# Designing a minibinder against CcmA

The starting design was a 63-residue minibinder that laid its third strand alongside a strand of the cell shape determination protein CcmA from Spirochaetaceae. The target sequence may represent just one domain.

Target: MFTFKDNLKIKGEYFGSIESGGTLYIDDTAHFEGDINVRCTVIAGNIIGDIIAAEKIEIIGNSVIKGNLKAPIIKIADGVQIEGRCHMIHNADTVDIFTTTVSQLKKSVSIV

Starting design: NEEIEEYDGVTVPIEAKGASPEVREEAKKMAKQLKEVALKNNIKKVTLETNIGGIDFRFTLRQ

Folding the sequences together gives this model.
Amino acid sequence: MFTFKDNLKIKGEYFGSIESGGTLYIDDTAHFEGDINVRCTVIAGNIIGDIIAAEKIEIIGNSVIKGNLKAPIIKIADGVQIEGRCHMIHNADTVDIFTTTVSQLKKSVSIV
Amino acid sequence: NEEIEEYDGVTVPIEAKGASPEVREEAKKMAKQLKEVALKNNIKKVTLETNIGGIDFRFTLRQ
């Protein structure tokens, strides 16, 4: 488990979980394997694992994500590939599942 | 302008011009965390970057 206070950017290969009330940036050169539980995250690299953000997940570039995404706001750029479920939470008590990709689409259920 | 240097691929002494003791201590804790996680999970090469108290820090691990 790695924790940080305000901000962190990861470059290279990282294996393990991250927890923070701050913002996590995953560089476009990064390969991340583990679970992410942060306030906000901007992802430009590749991830294997689950991503939970209290406020926002933003995925840019040509990222490949394998795992589940959960946040009130999930923003995904064109060209990103996601294998997993997206859970958009519009408040603390609800989950909204929404998957979008140009190459492969996997859906799981719950829209609120 | 002092740089954060790696030692033995993992340990980085932190000397930052104008950094308060609190900022330096936070940076040391992050460097220690990185070393512990990297040993446990067999991380060979990673760089972490952060800003603490207005000061940019870079922690580079190679093993």
């Amino acid at each position: 488990m790695f924790t940080f206070k305000d901000n962190l950017k990861i470059k290279g290969e990282y294996f393990g979980s991250i927890e923070s009330g701050g913002t996590l940036y995953i560089d476009d050169t990064a390969h991340f394997e583990g679970d992410i539980n942060v306030r906000c995250t901007v992802i430009a690299g590749n991830i294997i694992g689950d991503i939970i953000a209290a406020e926002k997940i933003e995925i840019i570039g040509n990222s490949v994500i394998k795992g589940n995404l959960k946040a009130p706001i999930i923003k995904i750029a064109d060209g990103v590939q996601i294998e997993g479920r997206c859970h958009m939470i519009h408040n603390a008590d609800t989950v909204d599942i929404f998957t979008t990709t140009v190459s492969q689409l996997k859906k799981s259920v719950s829209i609120v | 302008n002092e740089e954060i240097e790696e030692y033995d691929g993992v340990t980085v002494p932190i000397e930052a011009k104008g950094a308060s003791p609190e900022v330096r201590e936070e940076a040391k804790k992050m460097a220690k965390q990185l070393k512990e996680v990297a040993l446990k999970n067999n991380i060979k090469k990673v760089t972490l970057e952060t800003n603490i108290g207005g000061i940019d820090f870079r922690f580079t691990l190679r093993q």

Binder residues K45, T47 and E49 paired through their backbones with target E13, K11 and K9, while T50 and N51 hydrogen-bonded to target N7. The binder's first helix and the loop after it covered target F2, T3, Y14 and F15.

The structures and binding effects described here may be plausible, but all were computed and none measured. Each design was built on and compared with the parent sequence, meaning the best one up to that point.

## The helix, the loop and their neighbours

Scoring of I43V placed its predicted binding below the parent sequence. Binder I43 had rested against target Y14 and F15 from the loop, whereas valine kept only F15. Being one carbon shorter, it probably could not span both rings.

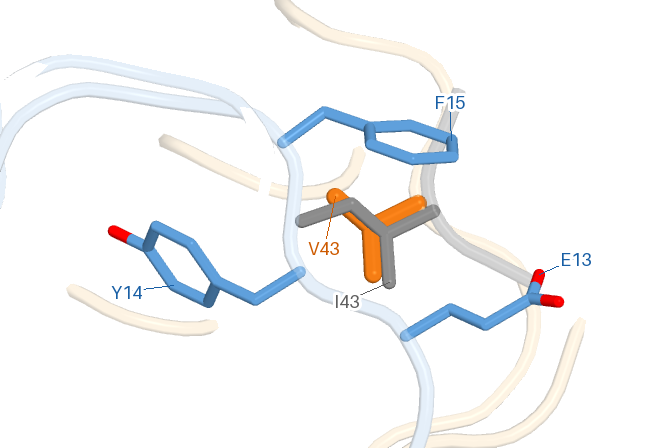
I43V beside target E13, Y14 and F15, with the old side chain gray, the new one orange and target residues blue. Dashes in these pictures mark polar contacts in a single prediction; the discussion ignores those that don't recur across predictions.

In this model, V37Y with N42Q appeared to leave the binder much worse at binding. Binder V37 had sat against target F2 and Y14, and loop residue N42 had only grazed F15. The new design could not be placed reliably. Tyrosine may have crowded the target's rings, although the two changes were not separated.

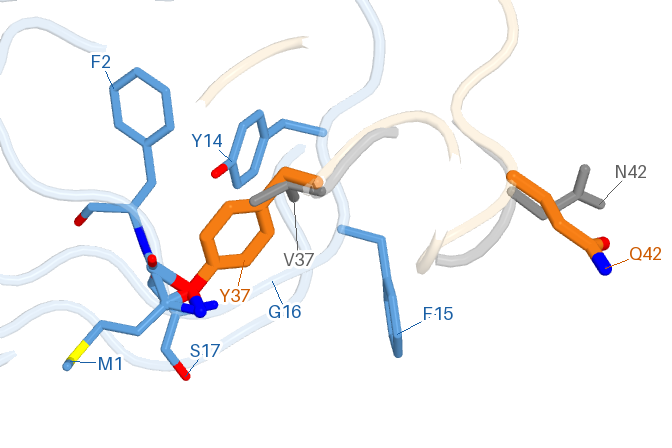
V37Y and N42Q near target F2, Y14 and F15.

From what the model said, I43Y likely diminished binding greatly. The binder's tyrosine made no lasting target contact, giving up both Y14 and F15. With valine also falling short, this spot seemed to need isoleucine's particular size and shape.

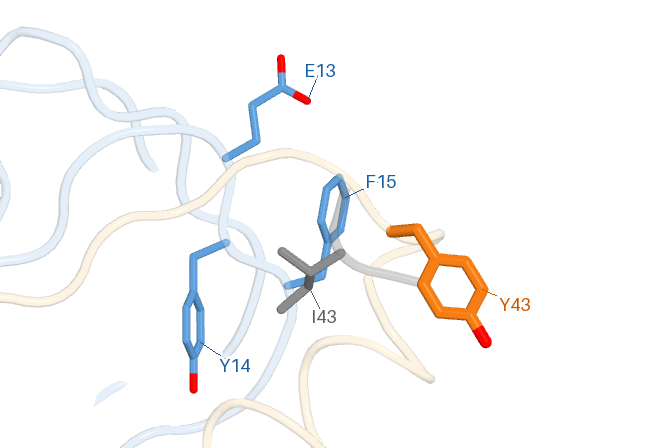
I43Y with target E13, Y14 and F15.

L34I with E49D came out far below the parent sequence in predicted binding. Binder L34, in the helix, had brushed target F2, while E49 had paired with K9 and both leaned on and formed a salt bridge with K11. No dependable complex emerged. Isoleucine's branching near the backbone can strain a helix, and aspartate has less reach than glutamate, so either could have contributed.

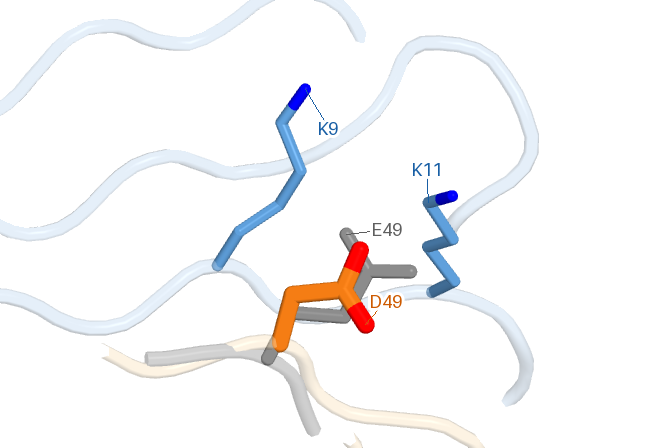
E49D, laid onto the earlier design's pose, with target K9 and K11.

## The binder's sheet and the helix beside it

P13I appeared to make the binder better at binding in the model. Neither proline nor isoleucine at this position in the binder's second strand held a target contact, though binder T50 now nestled against target L8. Proline lacks a backbone NH and suits strands poorly, so isoleucine may have steadied the sheet, but the contacts alone did not explain the gain. P13I was carried forward in the parent sequence.

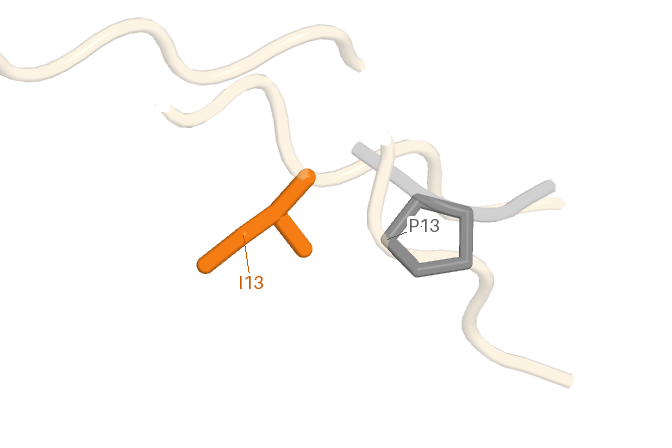
P13I, with the old binder laid onto the new pose and no target residue close enough to draw.

The model suggested that K45Y with E49T likely weakened binding. Binder K45 had only skimmed target G12 and E13 in this parent sequence, and tyrosine made a backbone hydrogen bond with E13. Threonine at 49 still paired with target K9 but lost the salt bridge and side-chain contact with K11. Binder T50 also lost its hydrogen bond to target N7. Removing the charge opposite K11 was a plausible cost, though not an isolated one.

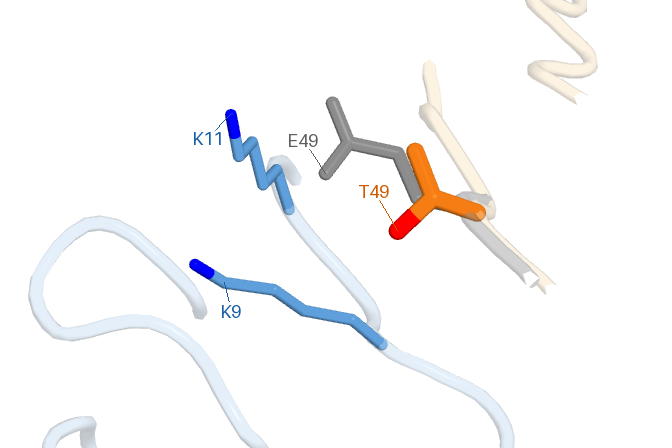
E49T beside target K9 and K11.

Scoring put Q33K with V37N far beneath the parent sequence for predicted binding. Binder Q33 had touched target F2 and T3 and hydrogen-bonded to both the backbone and side chain of T3; lysine retained only F2. Polar asparagine at 37 kept F2 but lost Y14, and binder T50 and N51 lost their bonds to target N7. Both changes seemed ill matched, since lysine cannot accept a hydrogen bond as glutamine can, and asparagine offers aromatic rings little nonpolar surface.

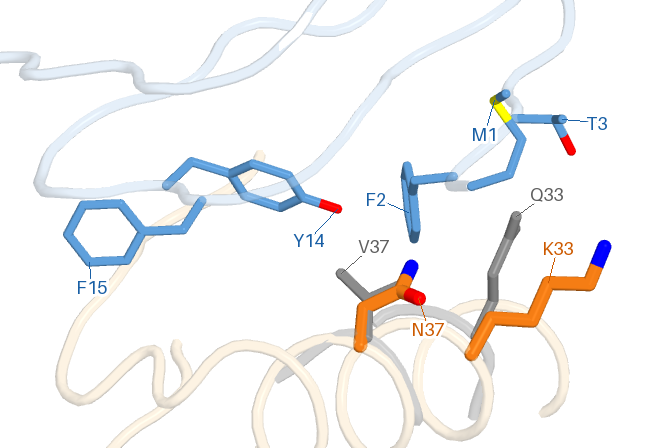
V37N and Q33K near target F2, T3 and Y14.

In the model, V46L with L48I left the binder worse at binding. Binder V46 had contacted target E13 and Y14, but leucine kept just Y14. Isoleucine at 48 preserved the contacts with target F2, L8 and I10. Binder L34 and T47 gained contact with target F2 and K11 respectively, while E49 stopped leaning on K11 and T50 and N51 lost their bonds to N7. Reshaping these nonpolar side chains may have shifted the strand enough to loosen its end.

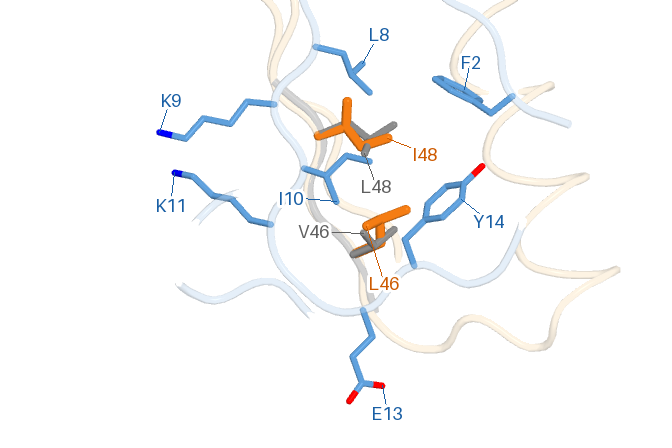
L48I and V46L with target F2, L8, I10, E13 and Y14.

Going by the model, Q33N with T47R likely cut binding sharply. The complex became too uncertain to show whether binder position 33 still bonded to target T3, or position 47 to the K11 backbone. Asparagine may have been too short for T3, and arginine would have brought positive charge near K11, but neither was tested alone.

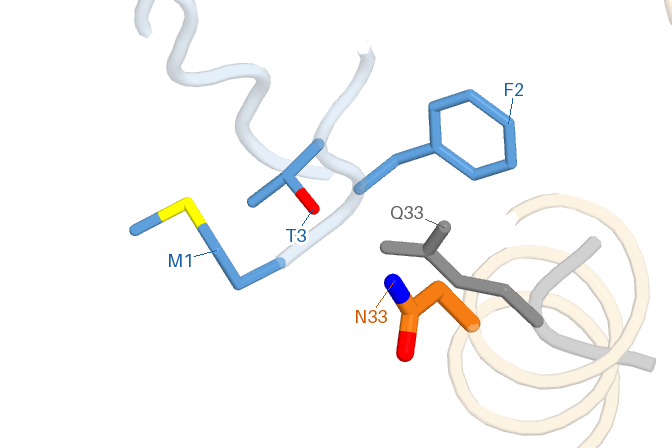
Q33N, laid onto the earlier design's pose, with target M1, F2 and T3.

## The faces against target F2, Y14 and F15

Predicted binding for L34I with V37F fell far below the parent sequence. Binder L34 had lightly met target F2, and V37 had fitted against F2 and Y14, but the new design had no trustworthy placement. Phenylalanine may have been too bulky, as suspected for tyrosine, though L34I had also appeared in an earlier large drop.

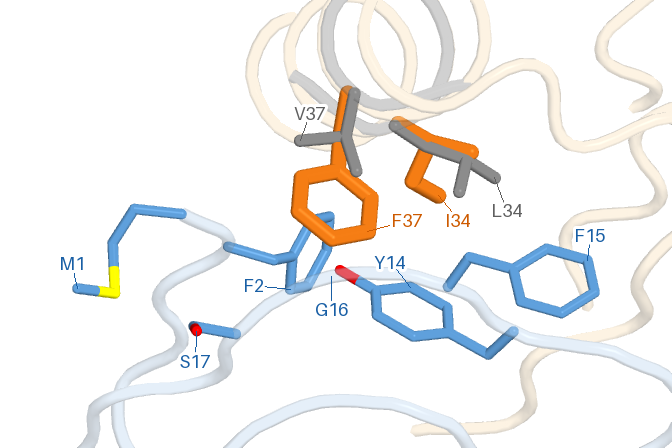
V37F and L34I, laid onto the earlier design's pose, near target F2, Y14 and F15.

V46I with E49D appeared to leave the modelled binder poorer at binding. Isoleucine at 46 kept target Y14 and traded E13 for I10. Aspartate at 49 retained the K9 pairing and the K11 salt bridge but no longer lay against K11. Binder M30 gained target F4 and T47 gained side-chain contact with K11, while T50 lost its bond to N7. Keeping the charge was not enough in this pair, so side-chain fit at either position probably mattered too.

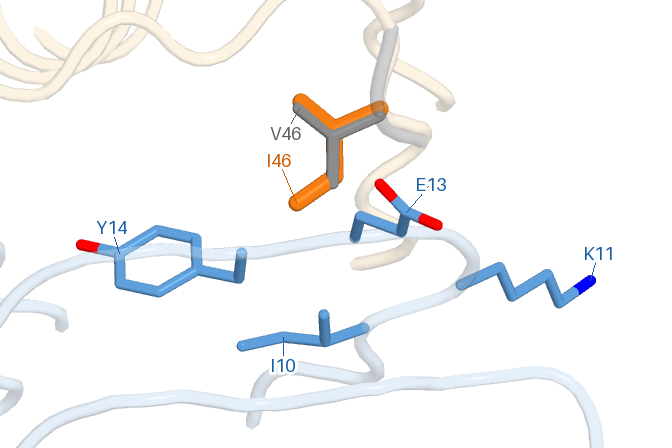
V46I among target I10, K11, E13 and Y14.

From the model's results, V37W likely reduced binding severely. Where the binder's valine had tucked against target F2 and Y14, tryptophan yielded no reliable arrangement. As a single change, it was the clearest sign that this site lacked room for a ring, consistent with the tyrosine and phenylalanine designs.

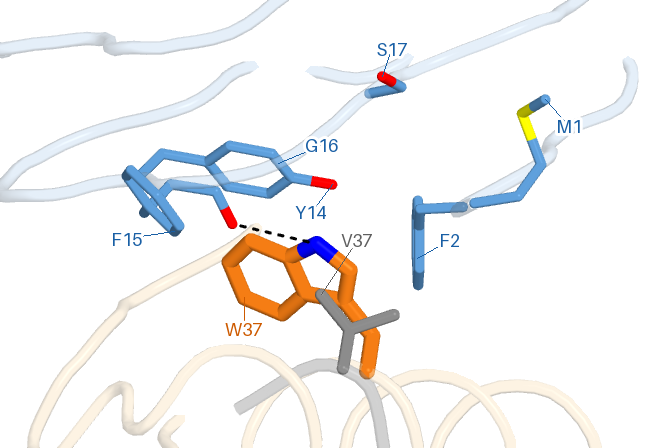
V37W near target F2, Y14 and F15.

Scoring set N41Y below the parent sequence in expected binding. Binder N41, at the end of the helix, had touched target F15 and hydrogen-bonded to its backbone. Tyrosine contacted F15 and G16 but lost that bond, which the added surface apparently could not replace.

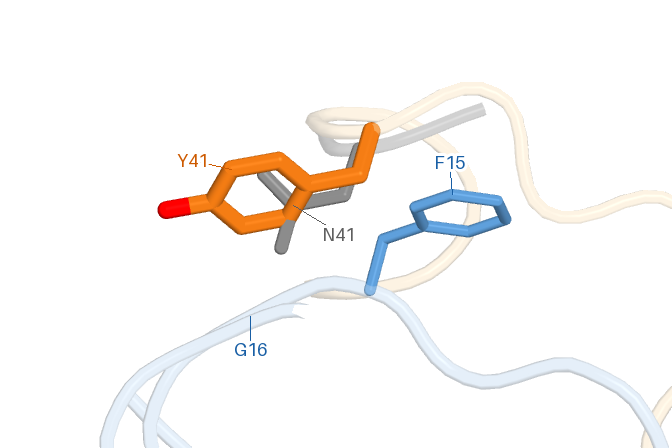
N41Y with target F15 and G16.

In this model, Q33M seemed to make the binder far worse at binding. Binder Q33 had lain against target F2 and T3, and with methionine the docking became uncertain. Methionine is similar in length but lacks the amide, pointing to the hydrogen bonds with T3 as the likely loss. That also fitted the lysine and shorter asparagine designs.

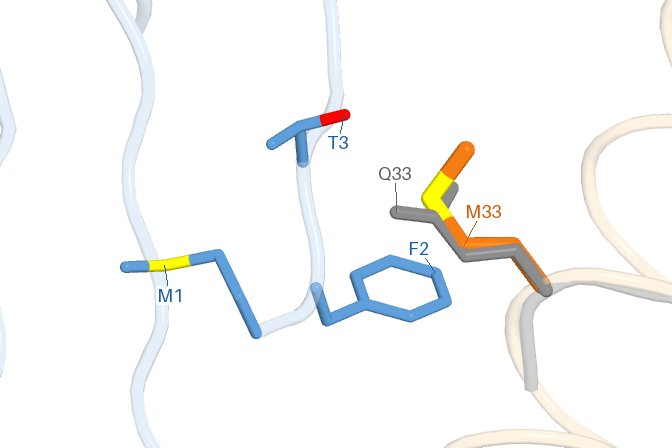
Q33M, laid onto the earlier design's pose, beside target M1, F2 and T3.

The model indicated that E26I with L48V likely lowered binding substantially. Binder E26, in the helix, had formed a salt bridge with target K5, and L48 had met F2, L8 and I10. No convincing complex was found. Isoleucine removed the charge and valine shrank a central nonpolar side chain, so either or both could have been responsible.

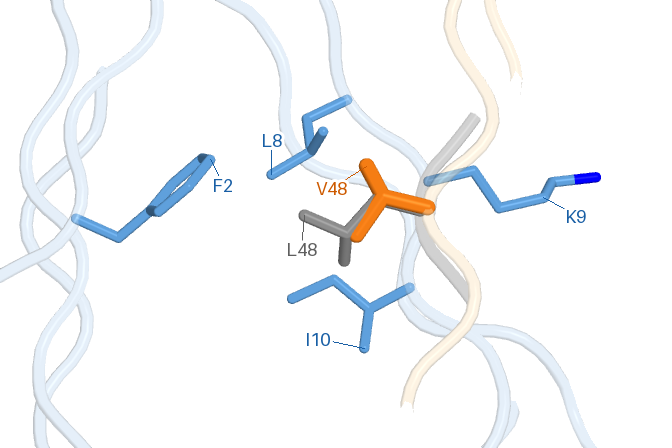
L48V, laid onto the earlier design's pose, with target F2, L8 and I10.

## The edges of the interface and beyond

N42H with N51T placed above the parent sequence in predicted binding. Histidine at binder position 42 only grazed target F15, as asparagine had. Threonine at 51 kept the backbone hydrogen bond to target N7 and added another to that residue. Binder M30 gained target F4, while T50 lost a hydrogen bond to N7. Threonine's hydroxyl and preference for strands offered a plausible explanation, but the credit could not be divided. Both changes joined P13I in the parent sequence.

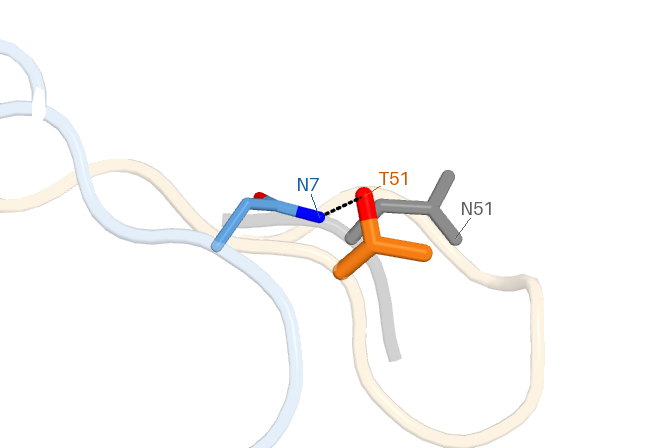
N51T beside target N7.

E6T appeared to leave the binder no better or worse at binding in the model. This position in the binder's first strand had no persistent target contact with either side chain, which fitted the neutral result. The change was not kept.

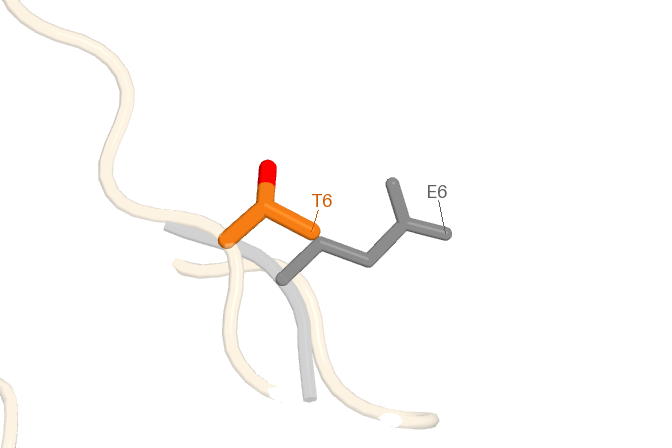
E6T, with no target residue near enough to draw.

From what the model said, N41R likely diminished binding. The binder's arginine still touched target F15 but, like tyrosine, lost the hydrogen bond to its backbone. Binder I43 gained contact with target E13 and K44 gained a backbone bond to it, apparently without making up the difference.

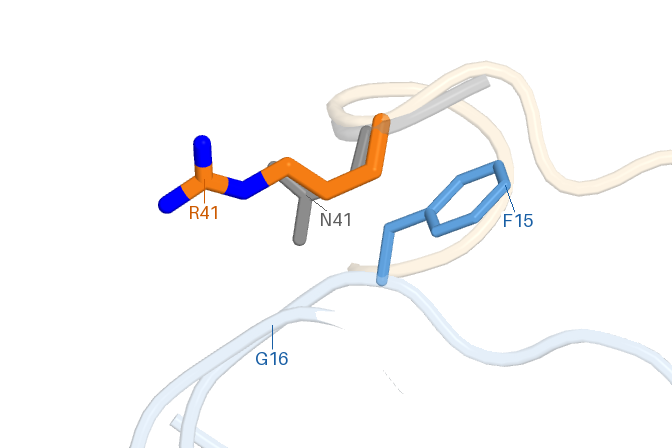
N41R with target F15 and G16.

## The complex as a whole

The best design carried P13I, N42H and N51T. Its predicted binding was far better than that of the starting design, and its interface was modelled with confidence.

Best design: NEEIEEYDGVTVIIEAKGASPEVREEAKKMAKQLKEVALKNHIKKVTLETTIGGIDFRFTLRQ

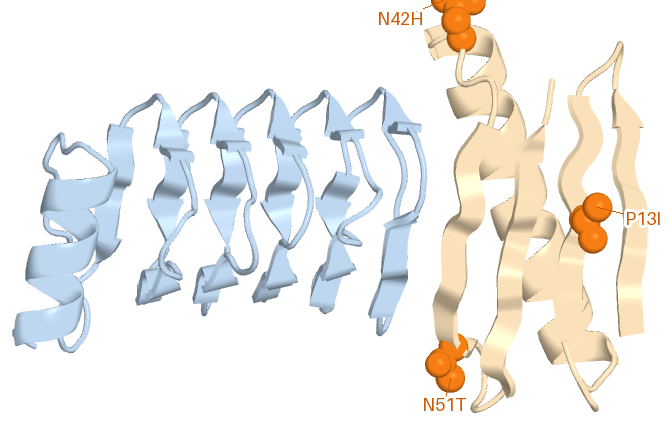
The whole final complex, with the target pale blue, the binder pale orange and side chains that differ from the start as orange spheres.

## What this target wants from a binder

The predictions favored a binder strand, residues 45 to 51, paired along target N7 to E13. On it, V46 against target Y14 and L48 against F2, L8 and I10 supplied the nonpolar fit, and E49 supplied a negative charge opposite K11. Every design altering those positions fared worse, though always with two changes at once. A threonine at 51, bonding to target N7, was favored alongside H42, as was isoleucine in place of proline at 13, away from the interface.

On the helix and loop, the predictions favored M30 against target F2 and F4, a small nonpolar V37 against F2 and Y14, and I43 spanning Y14 and F15. They also favored two amides of the proper reach: Q33 for target T3 and N41 for the F15 backbone. They argued against aromatic rings at binder positions 37 and 43, shortening I43, and trading either amide's hydrogen bonds for a bulkier or greasier side chain.